The target, a Mycobacteriaceae envelope stress response protein of the Asp23/Gls24 family, reads: MAEIGPDVDPGERGRLTVRNRAVERITEAAALHAPGVHRHGSGLGRLAGRELPRIDVDVAGDRVRADVEVAVEWGRPLADTAAAVRREITDALTHHGGLVVDGVRVHVAAVIPPSAQPQRSVT

The starting design, a 75-residue minibinder, reads: MLVSIRQDEDGRWRVFDSDRGEEPLGANPDPTQAHRQALEKLVETYDPRVVRLLLVNFPEEVWRYARERHGLEAP

Modelled complex:
């Protein structure tokens, strides 16, 4: 019994996984609360299987870092929207999550067109 | 989708052309300046009609700059 594989017992590992999912849900809800951010299901053929918002959190003790990719509706100023998302996430993780936020990086990875798609090609 | 943006931990806003790789078109602590830098490169690469459509998501200060410097009408 002296041999030890992983240093973390199974019960502790399960508890860490549950906490990370809760933090991801708080982060996702905060991102979607920002004006102009929408669920976006995706790039057929290019990004098949990817959905936005994409949430990646790293929780260590009472600290969190978040990397978030969002889709923003057409016509919204990109930097203002990204800043609003960052504020929403920071506030939510601090006040609802009880965490110290070490950083939030927001990437506006897609703009959702209206009914007509934007032109990508040159003329 | 041609243009994306993020603010990095160094406080700089970086604007990208998602079709043109990982090098930012513009980078600046002031997001208006980052967009202005990006506009200069977009004008060199794309038809003015395409660039005008991309301006829809840019700050209004950049619309004014685009009109004055490049003759592009606001979206």
């Amino acid at each position: 019994m002296a041999e030890i594989g992983p240093d973390v017992d199974p019960g502790e590992r399960g508890r860490l996984t549950v906490r990370n999912r809760a933090v991801e849900r708080i982060t996702e809800a905060a991102a979607l609360h920002a004006p102009g951010v929408h669920r976006h299901g995706s790039g057929l053929g290019r990004l098949a299987g990817r959905e936005l918002p994409r949430i990646d959190v790293d929780v260590a003790g009472d600290r969190v870092r978040a990397d978030v990719e969002v889709a923003v509706e057409w016509g919204r100023p990109l930097a203002d929207t990204a800043a609003a998302v960052r504020r929403e996430i920071t506030d939510a993780l601090t006040h609802h999550g009880g965490l110290v936020v070490d950083g939030v990086r927001v990437h506006v990875a897609a703009v959702i067109p209206p009914s007509a798609q934007p032109q990508r090609s040159v003329t | 989708m041609l243009v994306s943006i993020r603010q990095d931990e160094d406080g700089r806003w970086r604007v990208f052309d998602s079709d043109r790789g990982e090098e930012p078109l513009g980078a600046n602590p002031d997001p208006t300046q980052a967009h202005r830098q990006a506009l200069e490169k977009l004008v060199e690469t794309y038809d003015p009609r395409v660039v005008r459509l991309l301006l829809v998501n840019f700050p209004e200060e950049v619309w004014r700059y685009a009109r004055e410097r490049h003759g592009l009408e606001a979206p």

The site combines target strands, including Gly103 to Val108, with a helix carrying Leu78, Ala79, Ala82, Ala83 and Arg86, and a loop from Trp74 to Pro77. The binder's first strand pairs with the target through a backbone hydrogen bond from its Ile5 to target Val108. Binder Trp13 and Pro31 rest on the target helix, while binder Val56 and Asn57 meet the loop.

Every structure and binding outcome here is computed rather than measured. Each step changes the running best, initially the starting design, and only improvements carry forward.

Would we expect the Gln7→Pro variant to bind less well than the running best?

Result: Yes, weaker binding is predicted. Gln7, in the binder's first strand, hydrogen-bonds to target Arg86, and with proline the binder cannot be placed reliably. Proline lacks both the side-chain amide and a backbone NH, and its ring restricts the backbone, so it probably suits this pairing strand poorly.

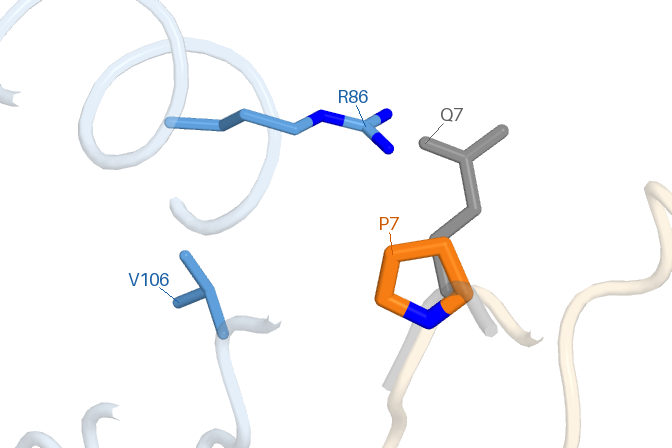
Gln7→Pro beside target Arg86 and Val106, with the old side chain gray, the new one orange and target residues blue. In every panel, a dashed line is a polar contact in that particular model; the text follows the consensus of the predictions, so the two can differ.

Does Val3→Leu reduce how well the binder holds the target?

Result: Yes, the predicted hold is reduced. Val3, also in the first strand, only grazes target Leu78 and Val111, and the variant has no dependable bound structure. Valine's branching near the backbone favors strands, so the longer leucine may fit the binder's own structure less well.

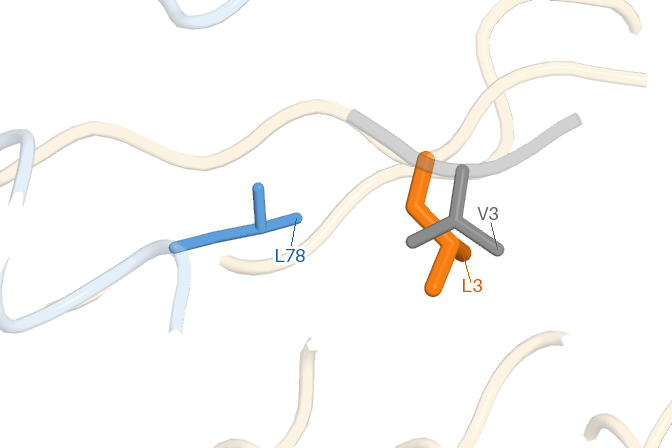
Val3→Leu near target Leu78.

Does Asp47→Thr weaken or strengthen the binder's grip?

Result: Neither, the modelled grip is essentially unchanged. Neither side chain makes lasting contact with the target from this binder loop, which may be why losing the charge matters little. Binder Asn57 gains a hydrogen bond to the backbone of target Glu73 without evident benefit, and the change is not kept.

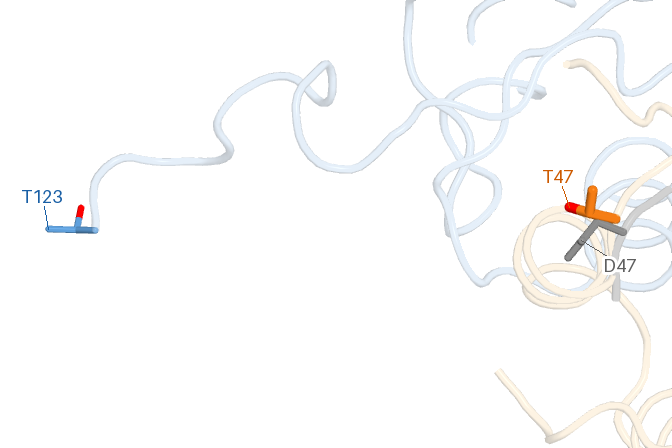
Asp47→Thr, shown with target Thr123.

True or false: with His35→Tyr, the binder no longer binds as well as the running best?

Result: True, it is predicted to bind less well. His35, in the binder's first helix, brushes target Leu78 and Ala79. No trustworthy complex emerges with tyrosine, whose larger ring may crowd the approach to the target helix.

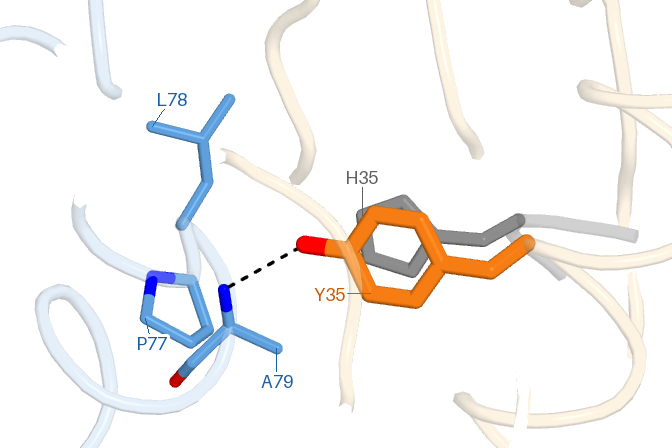
His35→Tyr beside target Pro77, Leu78 and Ala79.

Will Asp19→Asn + Asn57→Glu let the binder engage the target more strongly?

Result: No, less strongly in the prediction, which leaves its placement uncertain. Binder Asp19 lies in a loop with no steady target partner. Asn57, in the second helix, hydrogen-bonds to the backbone of target Gly75, Arg76 and Leu78. Glutamate is longer and its charged side chain cannot donate hydrogen bonds, making it the likelier culprit, though the changes are not separated.

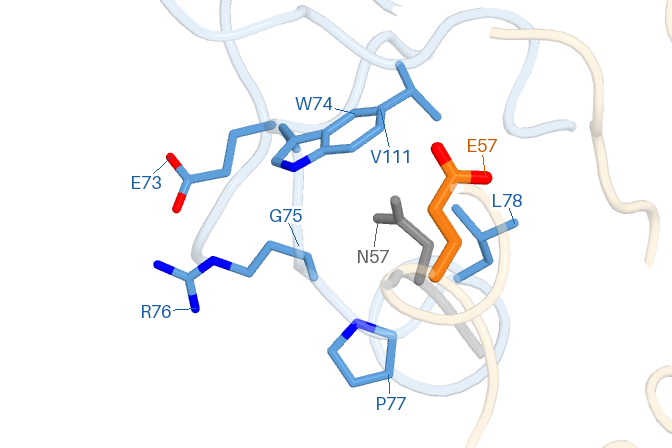
Asn57→Glu, laid onto the earlier design's pose, among target Glu73 to Leu78 and Val111.

Is the Met1→Trp variant worth pursuing for binding?

Result: No, it is computed to bind worse. The binder's first residue has no persistent target contact, yet tryptophan there leaves the complex poorly defined. The contacts do not explain this loss.

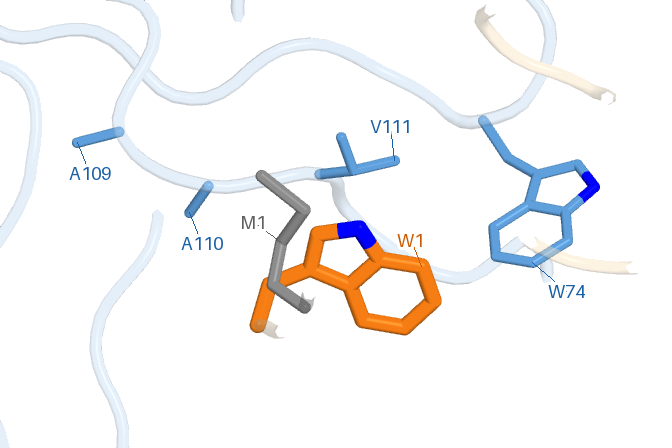
Met1→Trp near target Trp74, Ala109, Ala110 and Val111.

Would we expect the Met1→Phe + Arg6→Ile variant to bind less well than the running best?

Result: No, better binding is expected, and this becomes the running best. Arg6, in the binder's first strand, lies against target His107 but brings its positive charge close to target Arg105. Isoleucine packs against both, plausibly relieving repulsion while favoring the strand. Phe1, like methionine, makes no steady contact at this stage, although the gain belongs to the pair.

Neighbors adjust too. Binder Gln7 trades its hydrogen bond to target Arg86 for packing and gains a backbone bond with target Val106, while the backbone of binder Asp8 now bonds to that arginine. Binder Asn57 loses its packing on target Gly75 and Arg76.

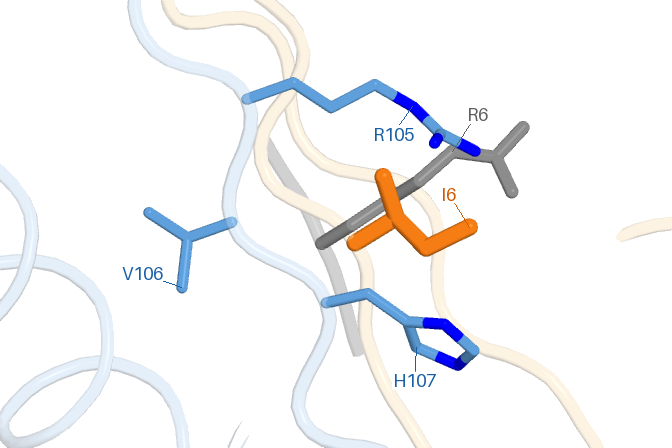
Arg6→Ile beside target Arg105, Val106 and His107.

Does Gln7→Lys reduce the binder's hold on the target?

Result: Yes, the predicted hold is greatly reduced. Binder Gln7 now rests on target Arg86 and pairs with target Val106, whereas lysine yields no reliable complex. Placing a positive charge beside that arginine is a plausible cause.

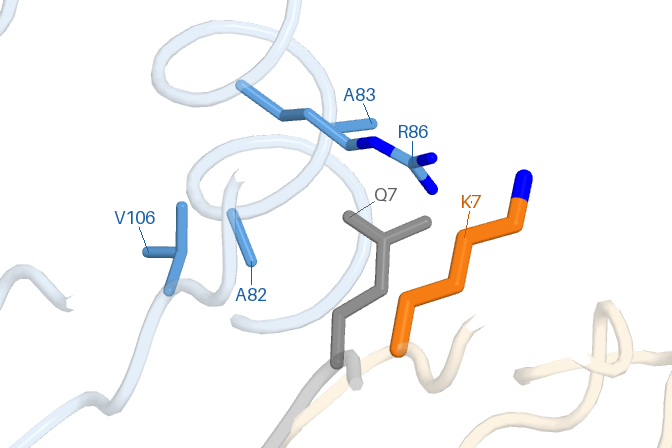
Gln7→Lys among target Ala82, Ala83, Arg86 and Val106.

Can you tell whether Gln7→Glu weakens or strengthens the grip?

Result: It weakens the modelled grip severely. An acid might seem a natural partner for target Arg86, but no convincing bound arrangement appears. Since both charges fare badly, this strand position may be too enclosed for a charged group, which is costly to remove from water.

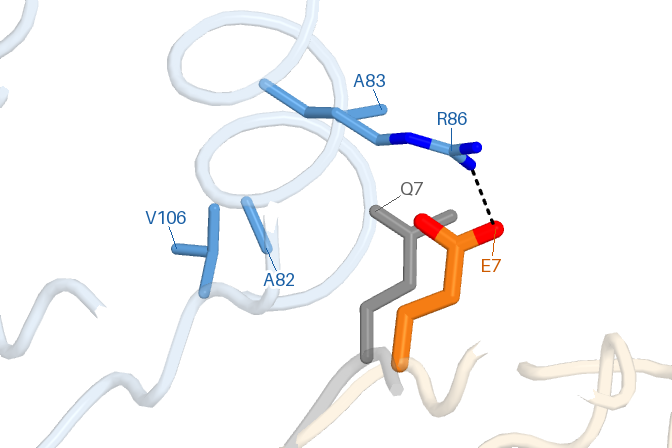
Gln7→Glu among target Ala82, Ala83, Arg86 and Val106.

True or false: with Asn57→Ser, binding falls short of the running best?

Result: True, predicted binding is weaker. Binder Asn57 packs against target Leu78 and shares a backbone hydrogen bond with it, while the serine variant cannot be positioned with confidence. Serine could in principle keep the backbone bond, which suggests that asparagine's reach and amide matter.

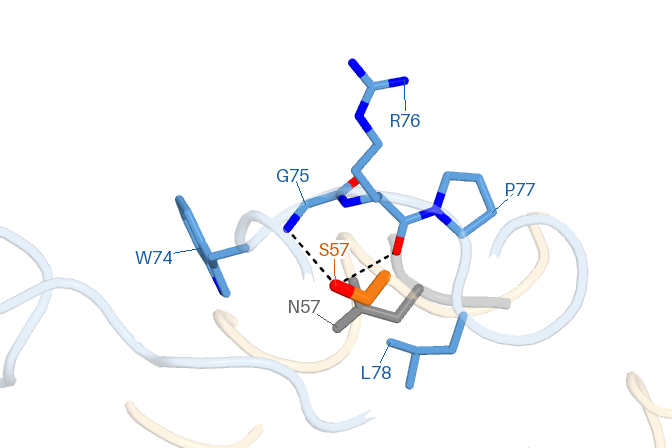
Asn57→Ser beside target Trp74 to Leu78.

Will Glu9→Asp + Phe58→Ala make the binder engage more strongly?

Result: No, far less strongly by prediction, with no settled binding mode. Glu9, in a binder loop, forms a salt bridge with target Arg65, bonds through its backbone to target Arg86, and lies against target Gly103 and Arg105. Binder Phe58, in another loop, only skims target Pro77. The shorter acid may lose reach, or removing the ring may loosen the binder, and this step cannot distinguish them.

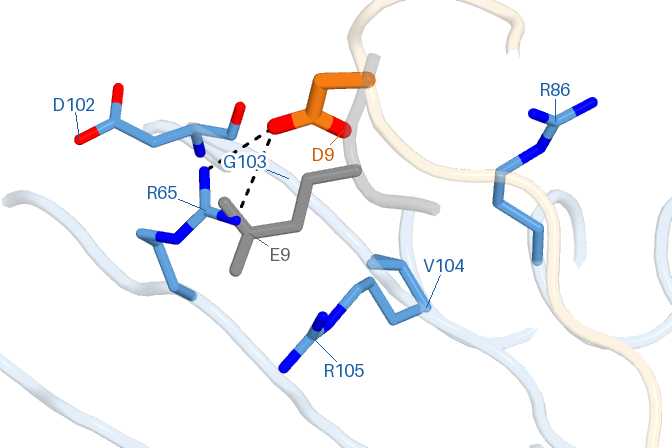
Glu9→Asp among target Arg65, Arg86 and Asp102 to Arg105.

Is Gly11→Ser + Phe58→His worth pursuing for binding?

Result: No, computed binding is far worse. Gly11, in the binder's second strand, scarcely meets target Arg86, and binder Phe58 scarcely meets target Pro77, yet the variant's placement becomes unreliable. Such light contacts explain little. The fold may need glycine's flexibility, phenylalanine's hydrophobic ring, or both.

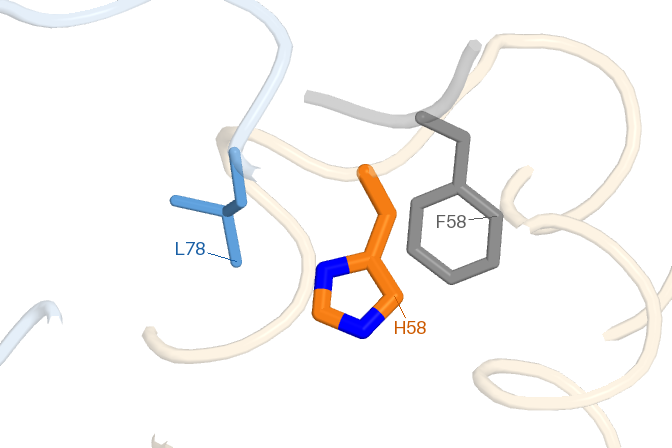
Phe58→His near target Leu78.

Is the Asp8→Asn variant predicted to bind less well than the running best?

Result: Yes, much weaker binding is predicted. Asp8, in the binder's first strand, forms a salt bridge with target Arg105 and a backbone hydrogen bond to target Arg86. Asparagine is nearly the same size but gives no dependable complex, suggesting that the negative charge matters among these arginines.

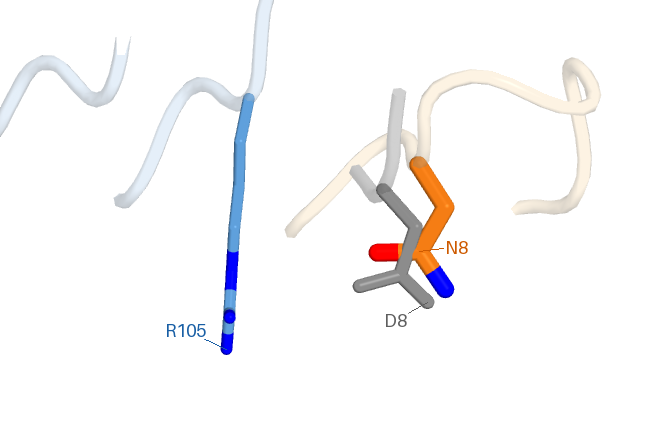
Asp8→Asn beside target Arg105.

Does Leu53→Ser reduce how well the binder holds on?

Result: No, the predicted hold becomes far firmer, and the change joins the running best. Both side chains, in the binder's second helix, only graze target Trp74, but binder Leu54 and Asn57 now pack against that ring. The smaller residue may let its neighbors settle closer, improving the interface indirectly.

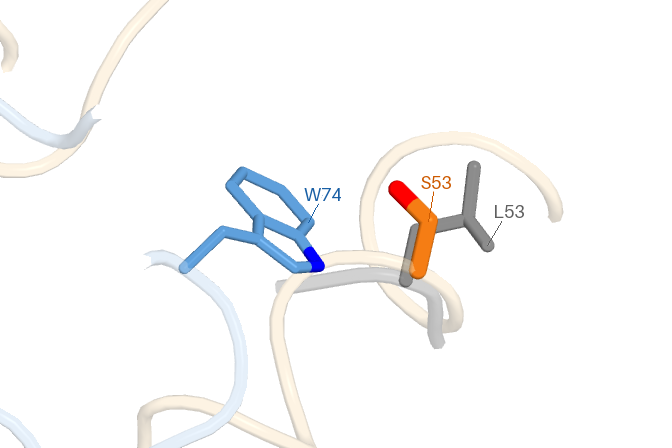
Leu53→Ser near target Trp74.

Does Ile6→Arg + Asn57→Ser weaken or strengthen the grip?

Result: It greatly weakens the modelled grip, and the bound position becomes uncertain. Binder Ile6 packs against target Arg105 and His107, while binder Asn57 touches target Trp74 and Leu78 and bonds to the backbone of target Gly75 and Leu78. Serine alone is already unfavorable in an earlier design, and arginine probably restores the repulsion, though its share is not isolated.

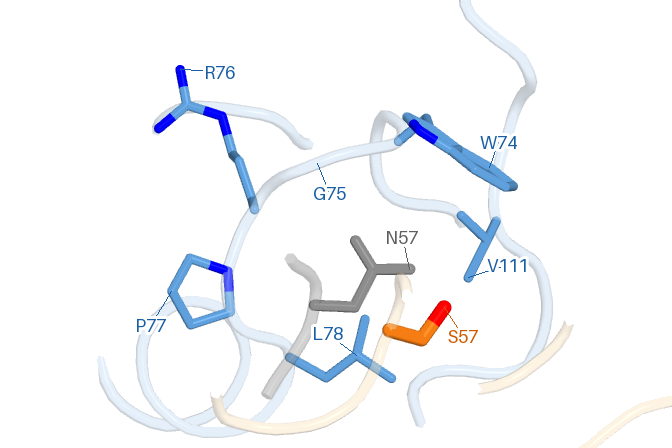
Asn57→Ser among target Trp74 to Leu78 and Val111.

True or false: with Ser4→Gln + Asp10→His, the binder no longer matches the running best?

Result: True, it is predicted to bind far less well. Binder Ser4, in the first strand, lightly touches target His107 and Val108, and binder Asp10, in a loop, brushes target Arg86. No credible complex remains to inspect. Losing an acid near arginine could contribute, but these faint contacts do not identify the cause.

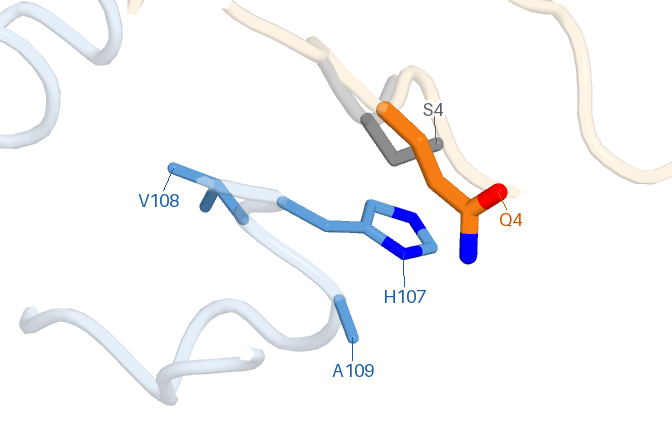
Ser4→Gln beside target His107, Val108 and Ala109.

Will Gln7→Leu let the binder engage more strongly?

Result: No, about as strongly in the prediction, so glutamine stays. Leucine preserves the packing on target Arg86 and the backbone bond with target Val106, and adds contact with target Ala82. Elsewhere, binder Glu9 gains contact with target Val104 while binder Ile5 loses target Ala79. Position 7 apparently accepts an uncharged residue that supports strand pairing, polar or not.

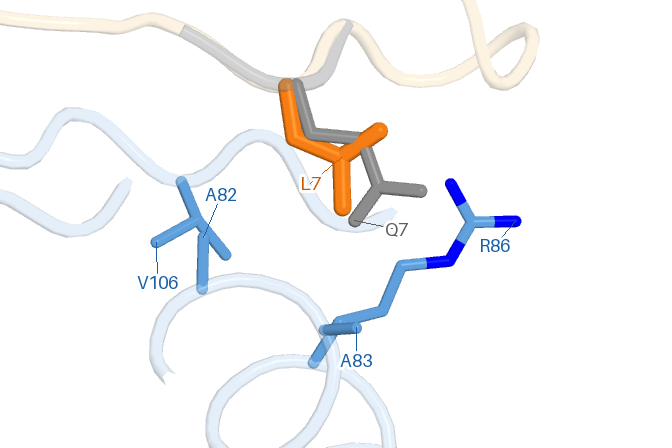
Gln7→Leu among target Ala82, Ala83, Arg86 and Val106.

Is the Glu9→Arg + Val56→Pro variant worth pursuing?

Result: Yes, it is computed to bind better and becomes the running best. Binder Arg9 gives up the salt bridge and sits near the like charge of target Arg65, yet it keeps the backbone bond to target Arg86 and adds target Val104 to its packing on Gly103 and Arg105. In the second helix, Pro56 retains valine's contact with target Trp74 but not Gly75, and binder Leu54 no longer packs on that tryptophan. Broader packing or proline's rigidity may outweigh these losses, but neither change can be credited alone.

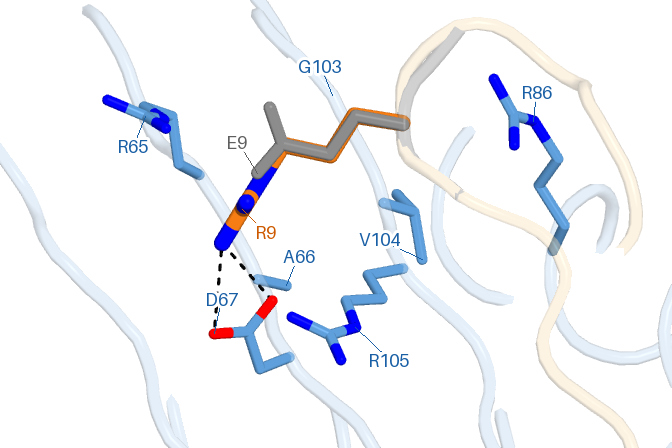
Glu9→Arg among target Arg65 to Asp67, Arg86 and Gly103 to Arg105.

Is the Ile5→Tyr variant expected to bind less well than the running best?

Result: Yes, far weaker binding is predicted. Ile5, in the binder's first strand, nestles among target Leu78, Ala79 and Val108 and pairs with the backbone of the last. Tyrosine leaves no reliable placement, probably because its large ring and polar hydroxyl fit this hydrophobic spot poorly.

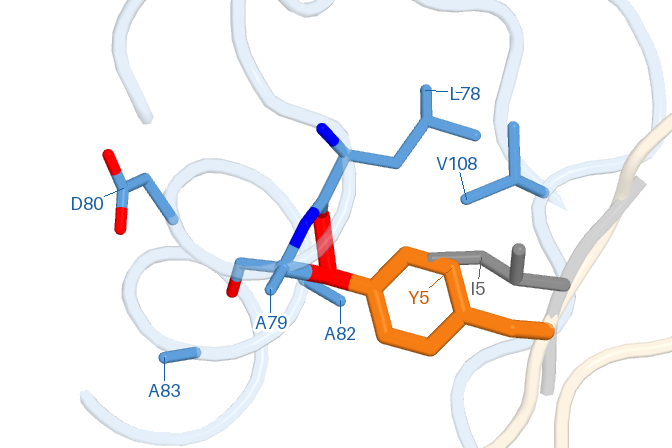
Ile5→Tyr among target Leu78, Ala79, Ala82 and Val108.

The best design overall carries Met1→Phe + Arg6→Ile + Glu9→Arg + Leu53→Ser + Val56→Pro. It has a confidently modelled interface and is predicted to bind far better than the start.

Its sequence is: FLVSIIQDRDGRWRVFDSDRGEEPLGANPDPTQAHRQALEKLVETYDPRVVRSLLPNFPEEVWRYARERHGLEAP

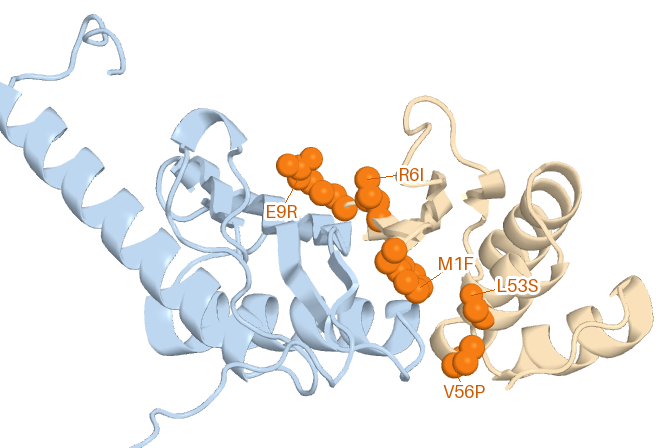
The whole final complex, with the target pale blue, the binder pale orange and side chains that differ from the start as orange spheres.

What, then, does this target want from a binder? The predictions favor a strand that pairs with target Val106 and Val108. Along that binder strand, they favor a compact hydrophobic residue such as isoleucine at position 5, glutamine or leucine at 7, and aspartate at 8, although its salt bridge is absent from the final model. Isoleucine at 6 appears to suit target Arg105 and His107, with the caveat that it is only tested alongside other changes. Binder Trp13 and Pro31 supply nonpolar cover for the alanines of the target helix.

At the target loop, the predictions favor asparagine at binder position 57 for packing and hydrogen bonds to the backbone, and small serine over leucine at 53. Binder Pro56 and Phe1 both rest on target Trp74 in the final model, with Phe1 also reaching target Val111.

The predictions disfavor proline or either charge at binder position 7, asparagine at 8, serine at 57, leucine at 3, tryptophan at 1, and tyrosine at 5 or 35. Both paired changes that replace binder Phe58 also fare badly. Charge is best judged position by position, since the favored design tolerates binder Arg9 near target Arg65 and binder Arg14 near target Arg105.